# Mutating a minibinder against a DUF7053 domain-containing protein

The target was a DUF7053 domain-containing protein from Strophariaceae.

Target sequence: MWPFFLTREVTITKRLATSKEEVLAVLRPDTVLRTNPILTSVVPDVADDAAGPAGEARWYTIVEKVPLVGRLDTSTSFRCQWTDVADGVDMEVFAGAGTRLTTRLRVTPVDGGEVEYSDHVTFQGLFLLMPFIVSRAERSHGILRDIVAEKSMKSSDT

Starting binder: NDDFDDDEEAYAAIVRRYAEQIESMEEELDSGDDDEIIERMRREFPWLPNESDERLREDLREIREILREFRSLL

This is the structural model for those sequences.
């Protein structure tokens, strides 16, 4: 076995006082990616996005503010495949040096007119980079969850 | 300062902790040509997608540069 690449998984769930429809309406790239301040640029692949690919996948080139490896002046650019699914969103991030993040966002109704919002991430990458990959993704996904919560919750506490 | 890539203390800690693995990886990457290494990447790491050979060559070039950067801190 070649021991230089690692796999790690994280799941974070959050209870939201809103409906599945409200959460799904917020889970769009222009709502949760372009508003994320860690991401300085989110650009659709114009050549591929014009028609909406089969399976509803859309591709974005995303730039973060801080390079992962500062001495190399390495690209902070990566590609994200965004796929709408019945109960949420699948995202697949293709970053440099063989780095892959696979995200499954899922929305499940629960009792009391609330939902459980699940954010499951599989990290795959070089052992040297894994601490930086995980830390950056945890920050970015935390912001994404906060945006989803804030924008989906129309509190009607009457 | 953020806890991001410019944290030289974090880089140095990684180098000290993984010095043997860094050296082992250098030997592995130097012992074969890129085609052999890519074939091994496809076989050994099922989470890597069925990427084109060209994409995996780009990944390998980036891996070599990252390894050189960490090595320079030894």
């Amino acid at each position: 076995m070649w021991p230089f690449f690692l796999t790690r998984e994280v799941t974070i769930t959050k209870r939201l006082a809103t409906s599945k429809e409200e959460v799904l309406a917020v889970l769009r790239p222009d709502t949760v990616l372009r508003t994320n301040p860690i991401l300085t640029s989110v650009v659709p692949d114009v050549a591929d996005d014009a028609a909406g690919p089969a399976g509803e996948a859309r591709w974005y080139t995303i730039v973060e503010k801080v390079p992962l490896v500062g001495r190399l002046d390495t690209s902070t650019s990566f590609r994200c495949q965004w796929t709408d699914v019945a109960d949420g969103v699948d995202m697949e991030v293709f970053a440099g040096a063989g780095t892959r993040l696979t995200t499954r966002l899922r929305v499940t109704p629960v009792d009391g007119g609330e939902v459980e919002y699940s954010d499951h991430v599989t990290f795959q990458g070089l052992f040297l980079l894994m601490p930086f990959i995980v830390s950056r993704a945890e920050r970015s996904h935390g912001i994404l969850r906060d945006i989803v919560a804030e924008k989906s919750m129309k509190s009607s506490d009457t | 300062n953020d806890d991001f890539d410019d944290d030289e203390e974090a880089y140095a800690a990684i180098v000290r902790r993984y010095a043997e693995q860094i050296e082992s990886m250098e030997e592995e990457l130097d012992s074969g040509d890129d085609d052999e290494i890519i074939e091994r990447m496809r076989r050994e790491f099922p989470w890597l997608p069925n990427e084109s050979d060209e994409r995996l060559r780009e990944d390998l070039r980036e891996i070599r540069e990252i390894l050189r950067e960490f090595r320079s801190l030894l």

All structures and effects described here were computed, with each design judged at its predicted interface rather than measured.

## Variant 1

Binder phenylalanine 4 was mutated to leucine and aspartate 59 to alanine. The phenylalanine had no steady target contact, while Asp59 lay against target Ala97 and Gly98, hydrogen-bonding to the Gly98 backbone.

The predicted effect was neutral, and the starting design was kept. Leu4 found no steady partner, and Ala59 touched only target Ala97, suggesting that the hydrogen bond was dispensable.

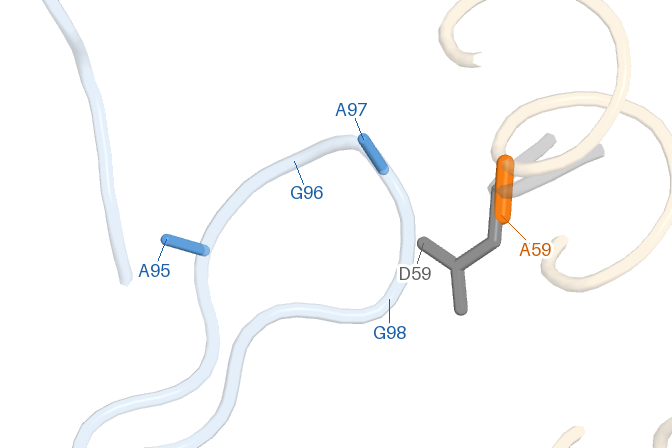
Aspartate 59 to alanine near target Ala97 and Gly98, with the old side chain gray, the new one orange and target residues blue. The close-ups each come from a single predicted structure, whose polar contacts are dashed; the discussion ignores those that don't recur across predictions.

## Variant 2

This variant changed glutamine 21 to methionine, aspartate 30 to alanine and glutamate 62 to aspartate. Gln21 touched target Phe127, Asp30 had no steady contact, and Glu62 met target Gly96 and Ala97, hydrogen-bonding to the latter's backbone.

Together they had a negative predicted effect. Met21 still touched target Phe127, Ala30 remained free, and the shorter Asp62 kept the bond but lost Gly96. Binder Tyr11 and Ile14 also left target Phe132, and binder Tyr18 left Phe127. This thinner packing may explain the decline.

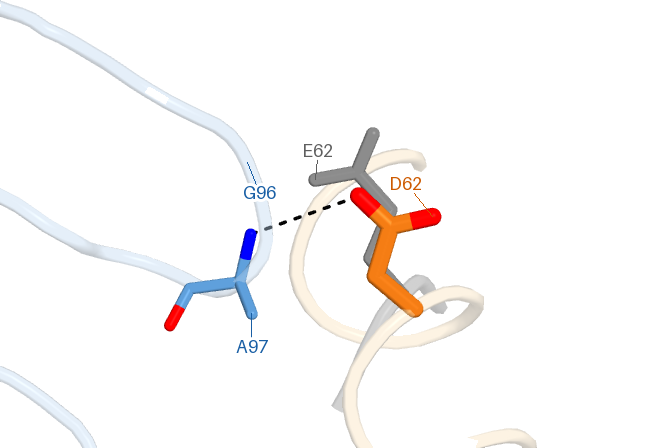
Glutamate 62 to aspartate beside target Gly96 and Ala97.

## Variant 3

Methionine 25 to isoleucine was paired with isoleucine 63 to threonine. Met25 rested on target Phe4 and Leu126, and Ile63 on target Phe5 and Ala97.

The predicted effect was strongly negative, and the binder could not be placed reliably. A polar threonine may have suited this hydrophobic patch poorly, or isoleucine may have lacked methionine's flexibility.

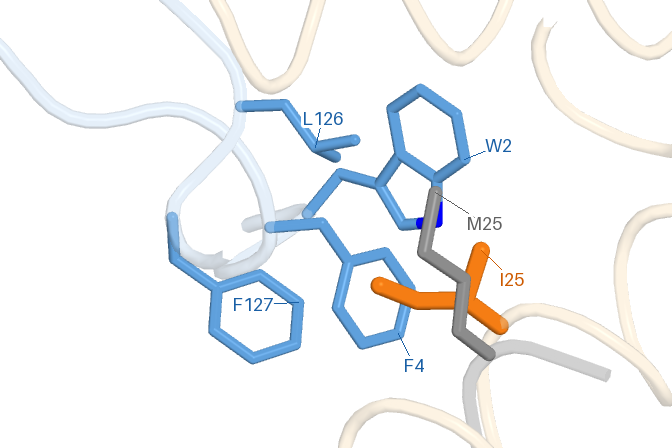
Methionine 25 to isoleucine, laid onto the earlier design's pose, near target Phe4 and Leu126.

## Variant 4

Tyrosine 18 was changed to arginine and isoleucine 66 to leucine. Tyr18 contacted target Phe127, while Ile66 sat against target Leu72 and Leu129.

A large negative effect was predicted, with no dependable pose. Charge beside an aromatic ring and altered branching beside the leucines were both possible causes.

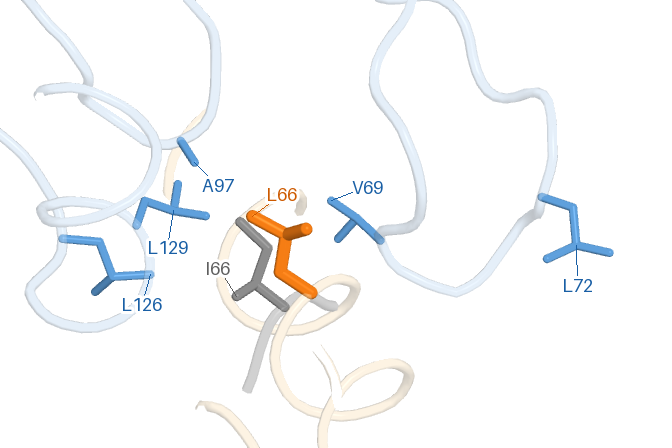
Isoleucine 66 to leucine near target Leu72, Leu126 and Leu129.

## Variant 5

The mutations were methionine 25 to histidine, phenylalanine 45 to tryptophan and tryptophan 47 to leucine. Met25 touched target Phe4 and Leu126. In the binder's loop, Phe45 met target Trp2 and Phe5, and Trp47 met target Phe5 and Gln124.

The predicted effect came out neutral, and none was retained. His25 touched target Phe4 and Phe127, Trp45 added target Gly98, and Leu47 only grazed target Phe94 and Arg100. Bulk gained at 45 may have offset bulk lost at 47.

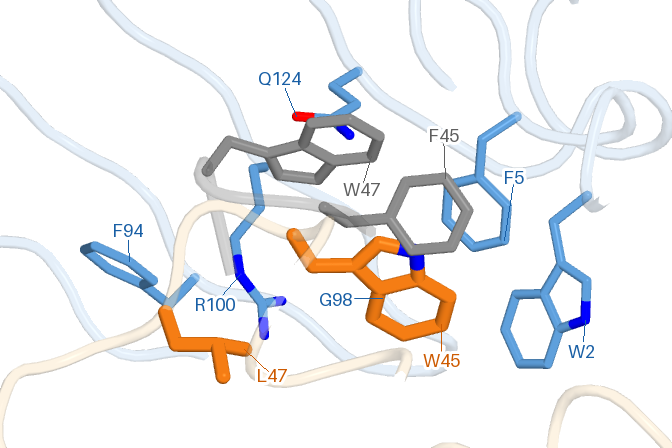
Tryptophan 47 to leucine and phenylalanine 45 to tryptophan near target Trp2, Phe5 and Gln124, with the old binder laid onto the new pose.

## Variant 6

In helix 3, isoleucine 63 went to leucine and isoleucine 66 to tyrosine. The former contacted target Phe5 and Ala97, the latter target Leu72 and Leu129.

Their predicted effect was strongly negative, leaving no trustworthy contacts to inspect. Position 63 had again changed in a variant that lost its pose, hinting at a shape requirement, although the accompanying mutations could have been responsible.

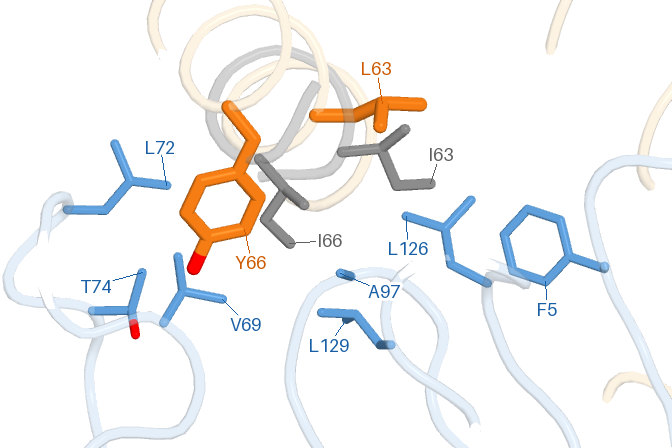
Isoleucine 66 to tyrosine and isoleucine 63 to leucine, laid onto the earlier design's pose, near target Phe5, Leu72 and Ala97.

## Variant 7

This variant combined tyrosine 11 to leucine, glutamine 21 to isoleucine and tryptophan 47 to tyrosine. Tyr11 touched target Phe132, Gln21 target Phe127, and Trp47 target Phe5 and Gln124.

The effect was predicted to be strongly negative, and the binder's placement became uncertain. Shrinking the aromatic residues may have removed useful packing, or branched isoleucine may have fitted poorly at 21.

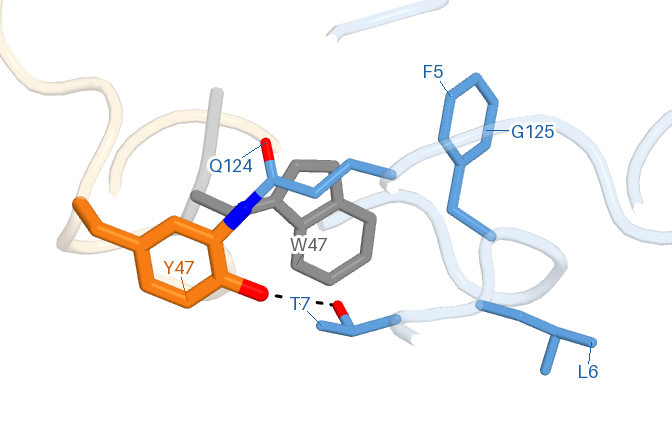
Tryptophan 47 to tyrosine beside target Phe5 and Gln124.

## Variant 8

Alanine 10 was mutated to histidine, glutamine 21 to tyrosine and glutamate 51 to proline. Ala10 faced target Phe132, Gln21 touched target Phe127, and Glu51 in the loop brushed target Phe94 and Arg100.

The combination had a large negative predicted effect, and no reliable complex emerged. The new rings might have crowded helix 1 against the target, while proline might have constrained the loop.

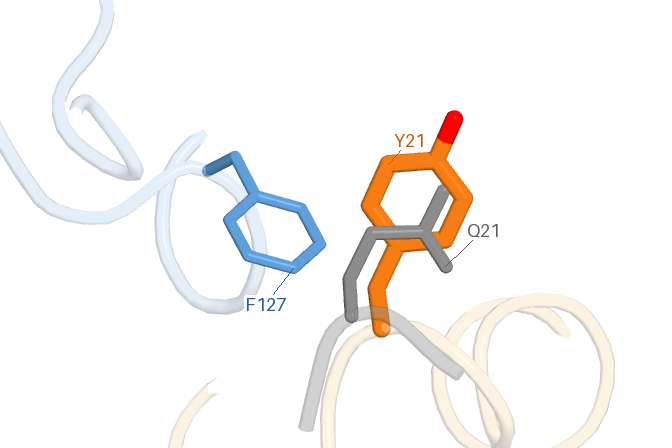
Glutamine 21 to tyrosine next to target Phe127.

## Variant 9

Tyrosine 18 was changed to asparagine and glutamine 21 to isoleucine. Both original residues reached from helix 1 to target Phe127.

The predicted effect was strongly negative, again without a credible pose. Ile21 was shared with variant 7, suggesting, without isolating the cause, that branching near the backbone was unfavorable there.

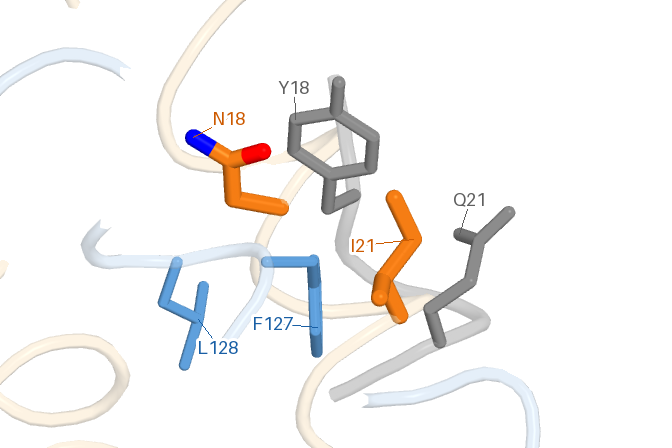
Tyrosine 18 to asparagine and glutamine 21 to isoleucine, laid onto the earlier design's pose, near target Phe127 and Leu128.

## Variant 10

Binder phenylalanine 4 went to tyrosine, phenylalanine 45 to leucine and isoleucine 66 to valine. The first had no steady contact, Phe45 touched target Trp2 and Phe5, and Ile66 touched target Leu72 and Leu129.

The predicted effect was strongly positive, and all three were carried forward in the best design so far. Tyr4 made no steady contact, Leu45 kept only target Phe5, and Val66 added target Leu126 and Leu128. Binder Met25, Leu48 and Arg55 gained contacts with target Phe5, Phe94 and Arg79, respectively. Smaller hydrophobic side chains may have let the binder settle closer, though no single mutation could be credited.

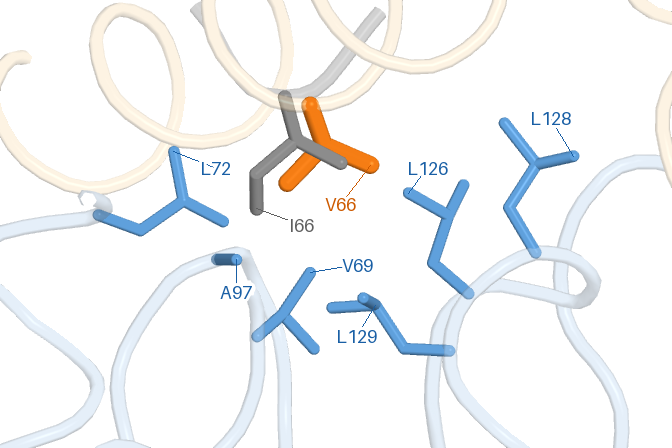
Isoleucine 66 to valine among target Leu72, Leu126, Leu128 and Leu129.

## Variant 11

Starting from variant 10, proline 49 went to isoleucine, glutamate 65 to glutamine and phenylalanine 70 to tryptophan. Pro49 grazed target Arg100, Glu65 grazed target Leu72, and Phe70 rested on target Leu128.

A strongly negative effect was predicted. Ile49 and Gln65 had no steady contacts, while Trp70 added target Phe132. Binder Asp59 shifted from target Gly96 to Gly98, and binder Leu48 and Arg55 lost target Phe94 and Arg79. A looser loop or the larger ring may have disturbed the fit.

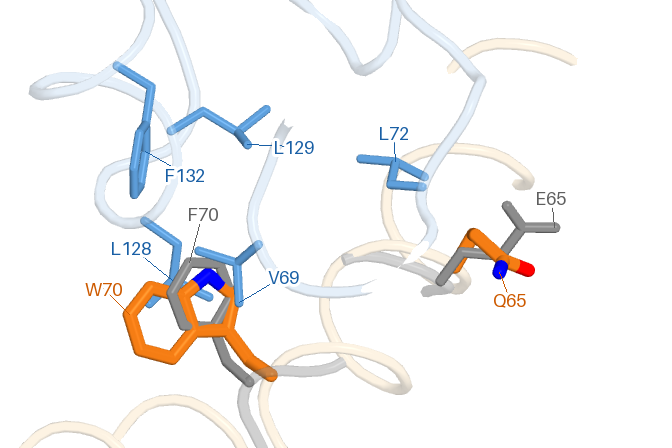
Phenylalanine 70 to tryptophan and glutamate 65 to glutamine near target Leu72, Leu128 and Phe132.

## Variant 12

Serine 24 to methionine accompanied glutamate 28 to tryptophan. Both helix 1 residues touched target Phe4, and Glu28 also met target Trp2.

Against the best design so far, the predicted effect was negative. Both replacements contacted only target Phe4. Binder Leu29 and Arg40 lost target Trp2, and binder Met25 lost target Phe5, so the added bulk may have displaced the target's N-terminal segment.

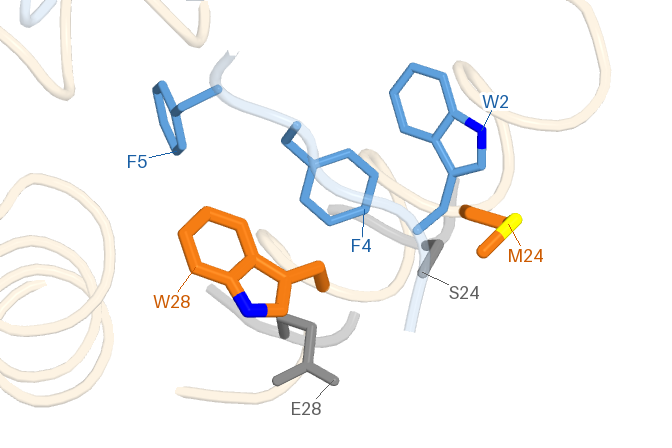
Glutamate 28 to tryptophan and serine 24 to methionine beside target Trp2, Phe4 and Phe5.

## Variant 13

The mutations were tyrosine 11 to asparagine, glutamate 44 to phenylalanine and aspartate 59 to tryptophan. Tyr11 touched target Val69 and Phe132, Glu44 target Met1 and Trp2, and Asp59 target Gly96 and Ala97. They hydrogen-bonded to the target backbone at Gly70, Trp2 and Ala97, respectively.

The predicted effect was large and negative. Those bonds disappeared: Asn11 only skimmed its neighbors, Phe44 kept just the packing, and Trp59 moved to target Gly98. The salt bridge from binder Glu51 to target Arg79 also broke, and packing on target Phe5 and Phe94 diminished. Lost polar contacts and added bulk probably both contributed.

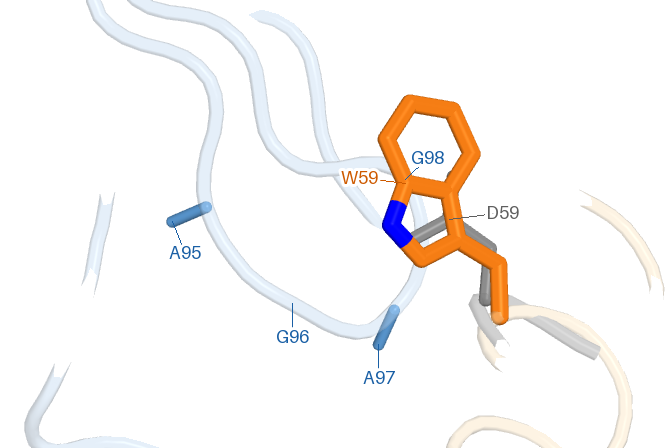
Aspartate 59 to tryptophan beside target Gly96, Ala97 and Gly98.

## Variant 14

Tyrosine 11 was mutated to phenylalanine and valine 66 to tyrosine. Tyr11 met target Val69, Phe132 and the Gly70 backbone, while Val66 sat among target Leu72, Leu126, Leu128 and Leu129.

The predicted effect was neutral, so variant 10 remained the best design so far. Phe11 lost the hydrogen bond but added target Arg71. Tyr66 traded target Leu126 and Leu128 for Ala97 and Thr74, hydrogen-bonding to the threonine. A ring could apparently fit at 66 in this background, casting more suspicion on Leu63 in variant 6.

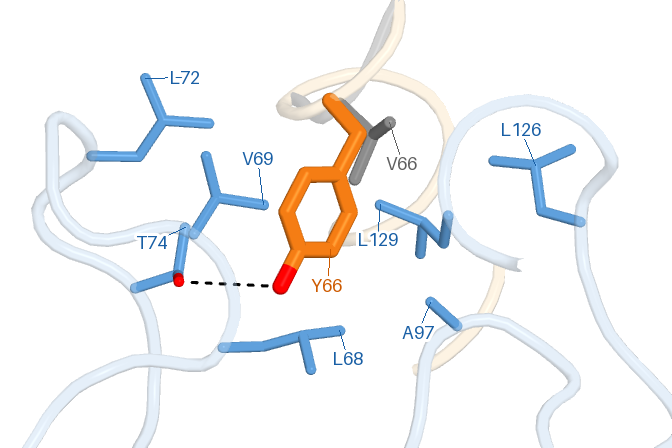
Valine 66 to tyrosine near target Leu72, Thr74, Ala97 and Leu129.

## Variant 15

Serine 24 went to alanine and methionine 25 to leucine. Both touched target Phe4, and Met25 also reached target Phe5 and Leu126.

The pair was predicted to be neutral and was not kept. Both new residues touched only target Phe4, and some packing elsewhere was lost. Binder Ile22 gained target Phe127 and binder Glu28 hydrogen-bonded to target Trp2, which may have compensated.

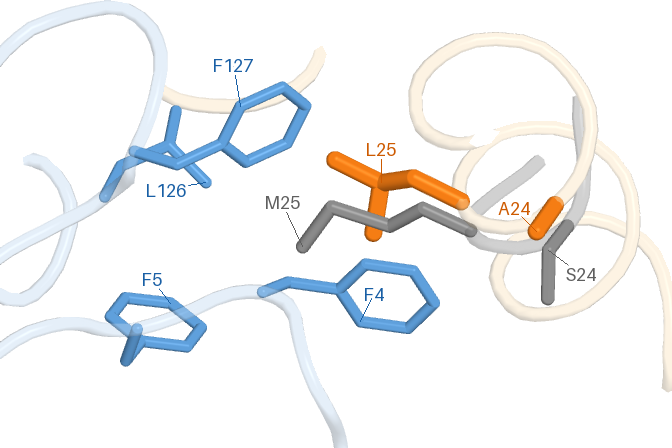
Methionine 25 to leucine and serine 24 to alanine near target Phe4, Phe5 and Leu126.

## Variant 16

Tyrosine 18 was changed to asparagine and glutamine 21 to methionine. Both original residues lay against target Phe127.

The predicted effect was positive, and both mutations were kept. Asn18 only brushed target Phe127 and Leu128, whereas Met21 spanned target Pro3, Phe4 and Phe127. Binder Glu62 lost target Thr74. A flexible, nonpolar chain plausibly suited these rings. However, Met21 had appeared in the negative variant 2 and Asn18 in the strongly negative variant 9, so any benefit probably depended on the surrounding sequence.

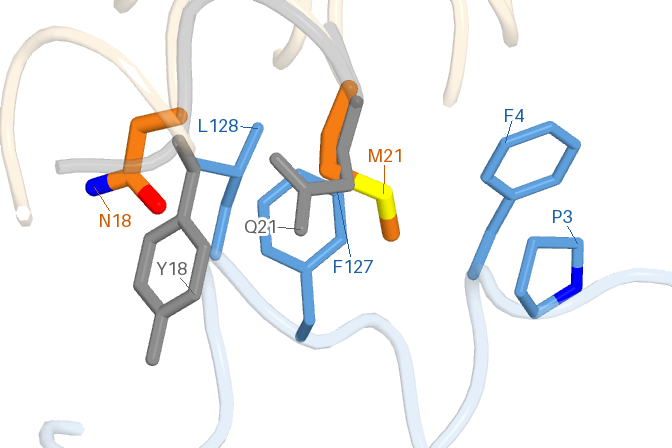
Glutamine 21 to methionine and tyrosine 18 to asparagine near target Pro3, Phe4 and Phe127.

## The best design

Variant 16 was best overall, with a strongly positive predicted effect relative to the start and a confidently modelled interface. It carried Tyr4, Asn18, Met21, Leu45 and Val66.

Final binder: NDDYDDDEEAYAAIVRRNAEMIESMEEELDSGDDDEIIERMRRELPWLPNESDERLREDLREIREVLREFRSLL

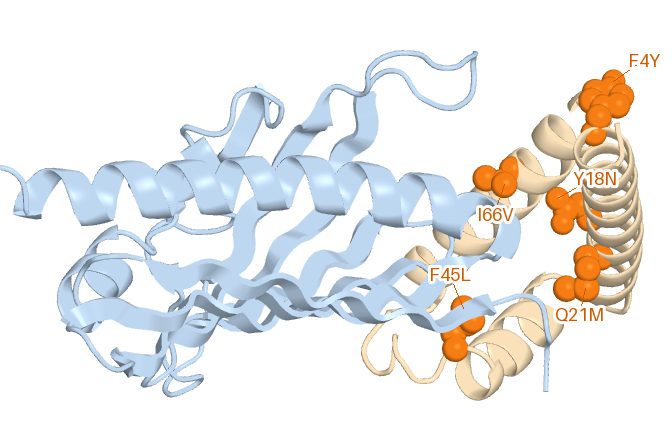
The whole final complex, with the target pale blue, the binder pale orange and side chains that differ from the start as orange spheres.

## What this target wants from a binder

The predictions favored moderately sized hydrophobic side chains covering the target's aromatic N-terminus (Trp2, Phe4 and Phe5) and its stretch from Leu126 to Leu129. Binder Met21, Met25, Leu29, Met41, Leu45 and Ile63 covered the former, and binder Ile22, Val66 and Phe70 the latter, with flexible Met21 and Met25 bridging both. Positions 25, 45 and 66 accepted alternatives in some combinations.

Around this core, the favored design placed polar groups against the target backbone: binder Glu44 bonded to Trp2, Asp59 and Glu62 to Ala97, and Trp47 to Gly98 and Arg100. Asp59 and Trp47 were nevertheless replaceable in early variants. Binder Leu48 covered target Phe94, and acidic Glu51 paired with target Arg79.

The predictions disfavored variants that replaced Ile63, put isoleucine or tyrosine at 21, or introduced tryptophan at 28, 59 or 70. Each change came with others, so these are cautions rather than isolated causes. Those bulky variants lost packing beyond the mutated sites, suggesting that the fit of the whole interface mattered more than any one added contact.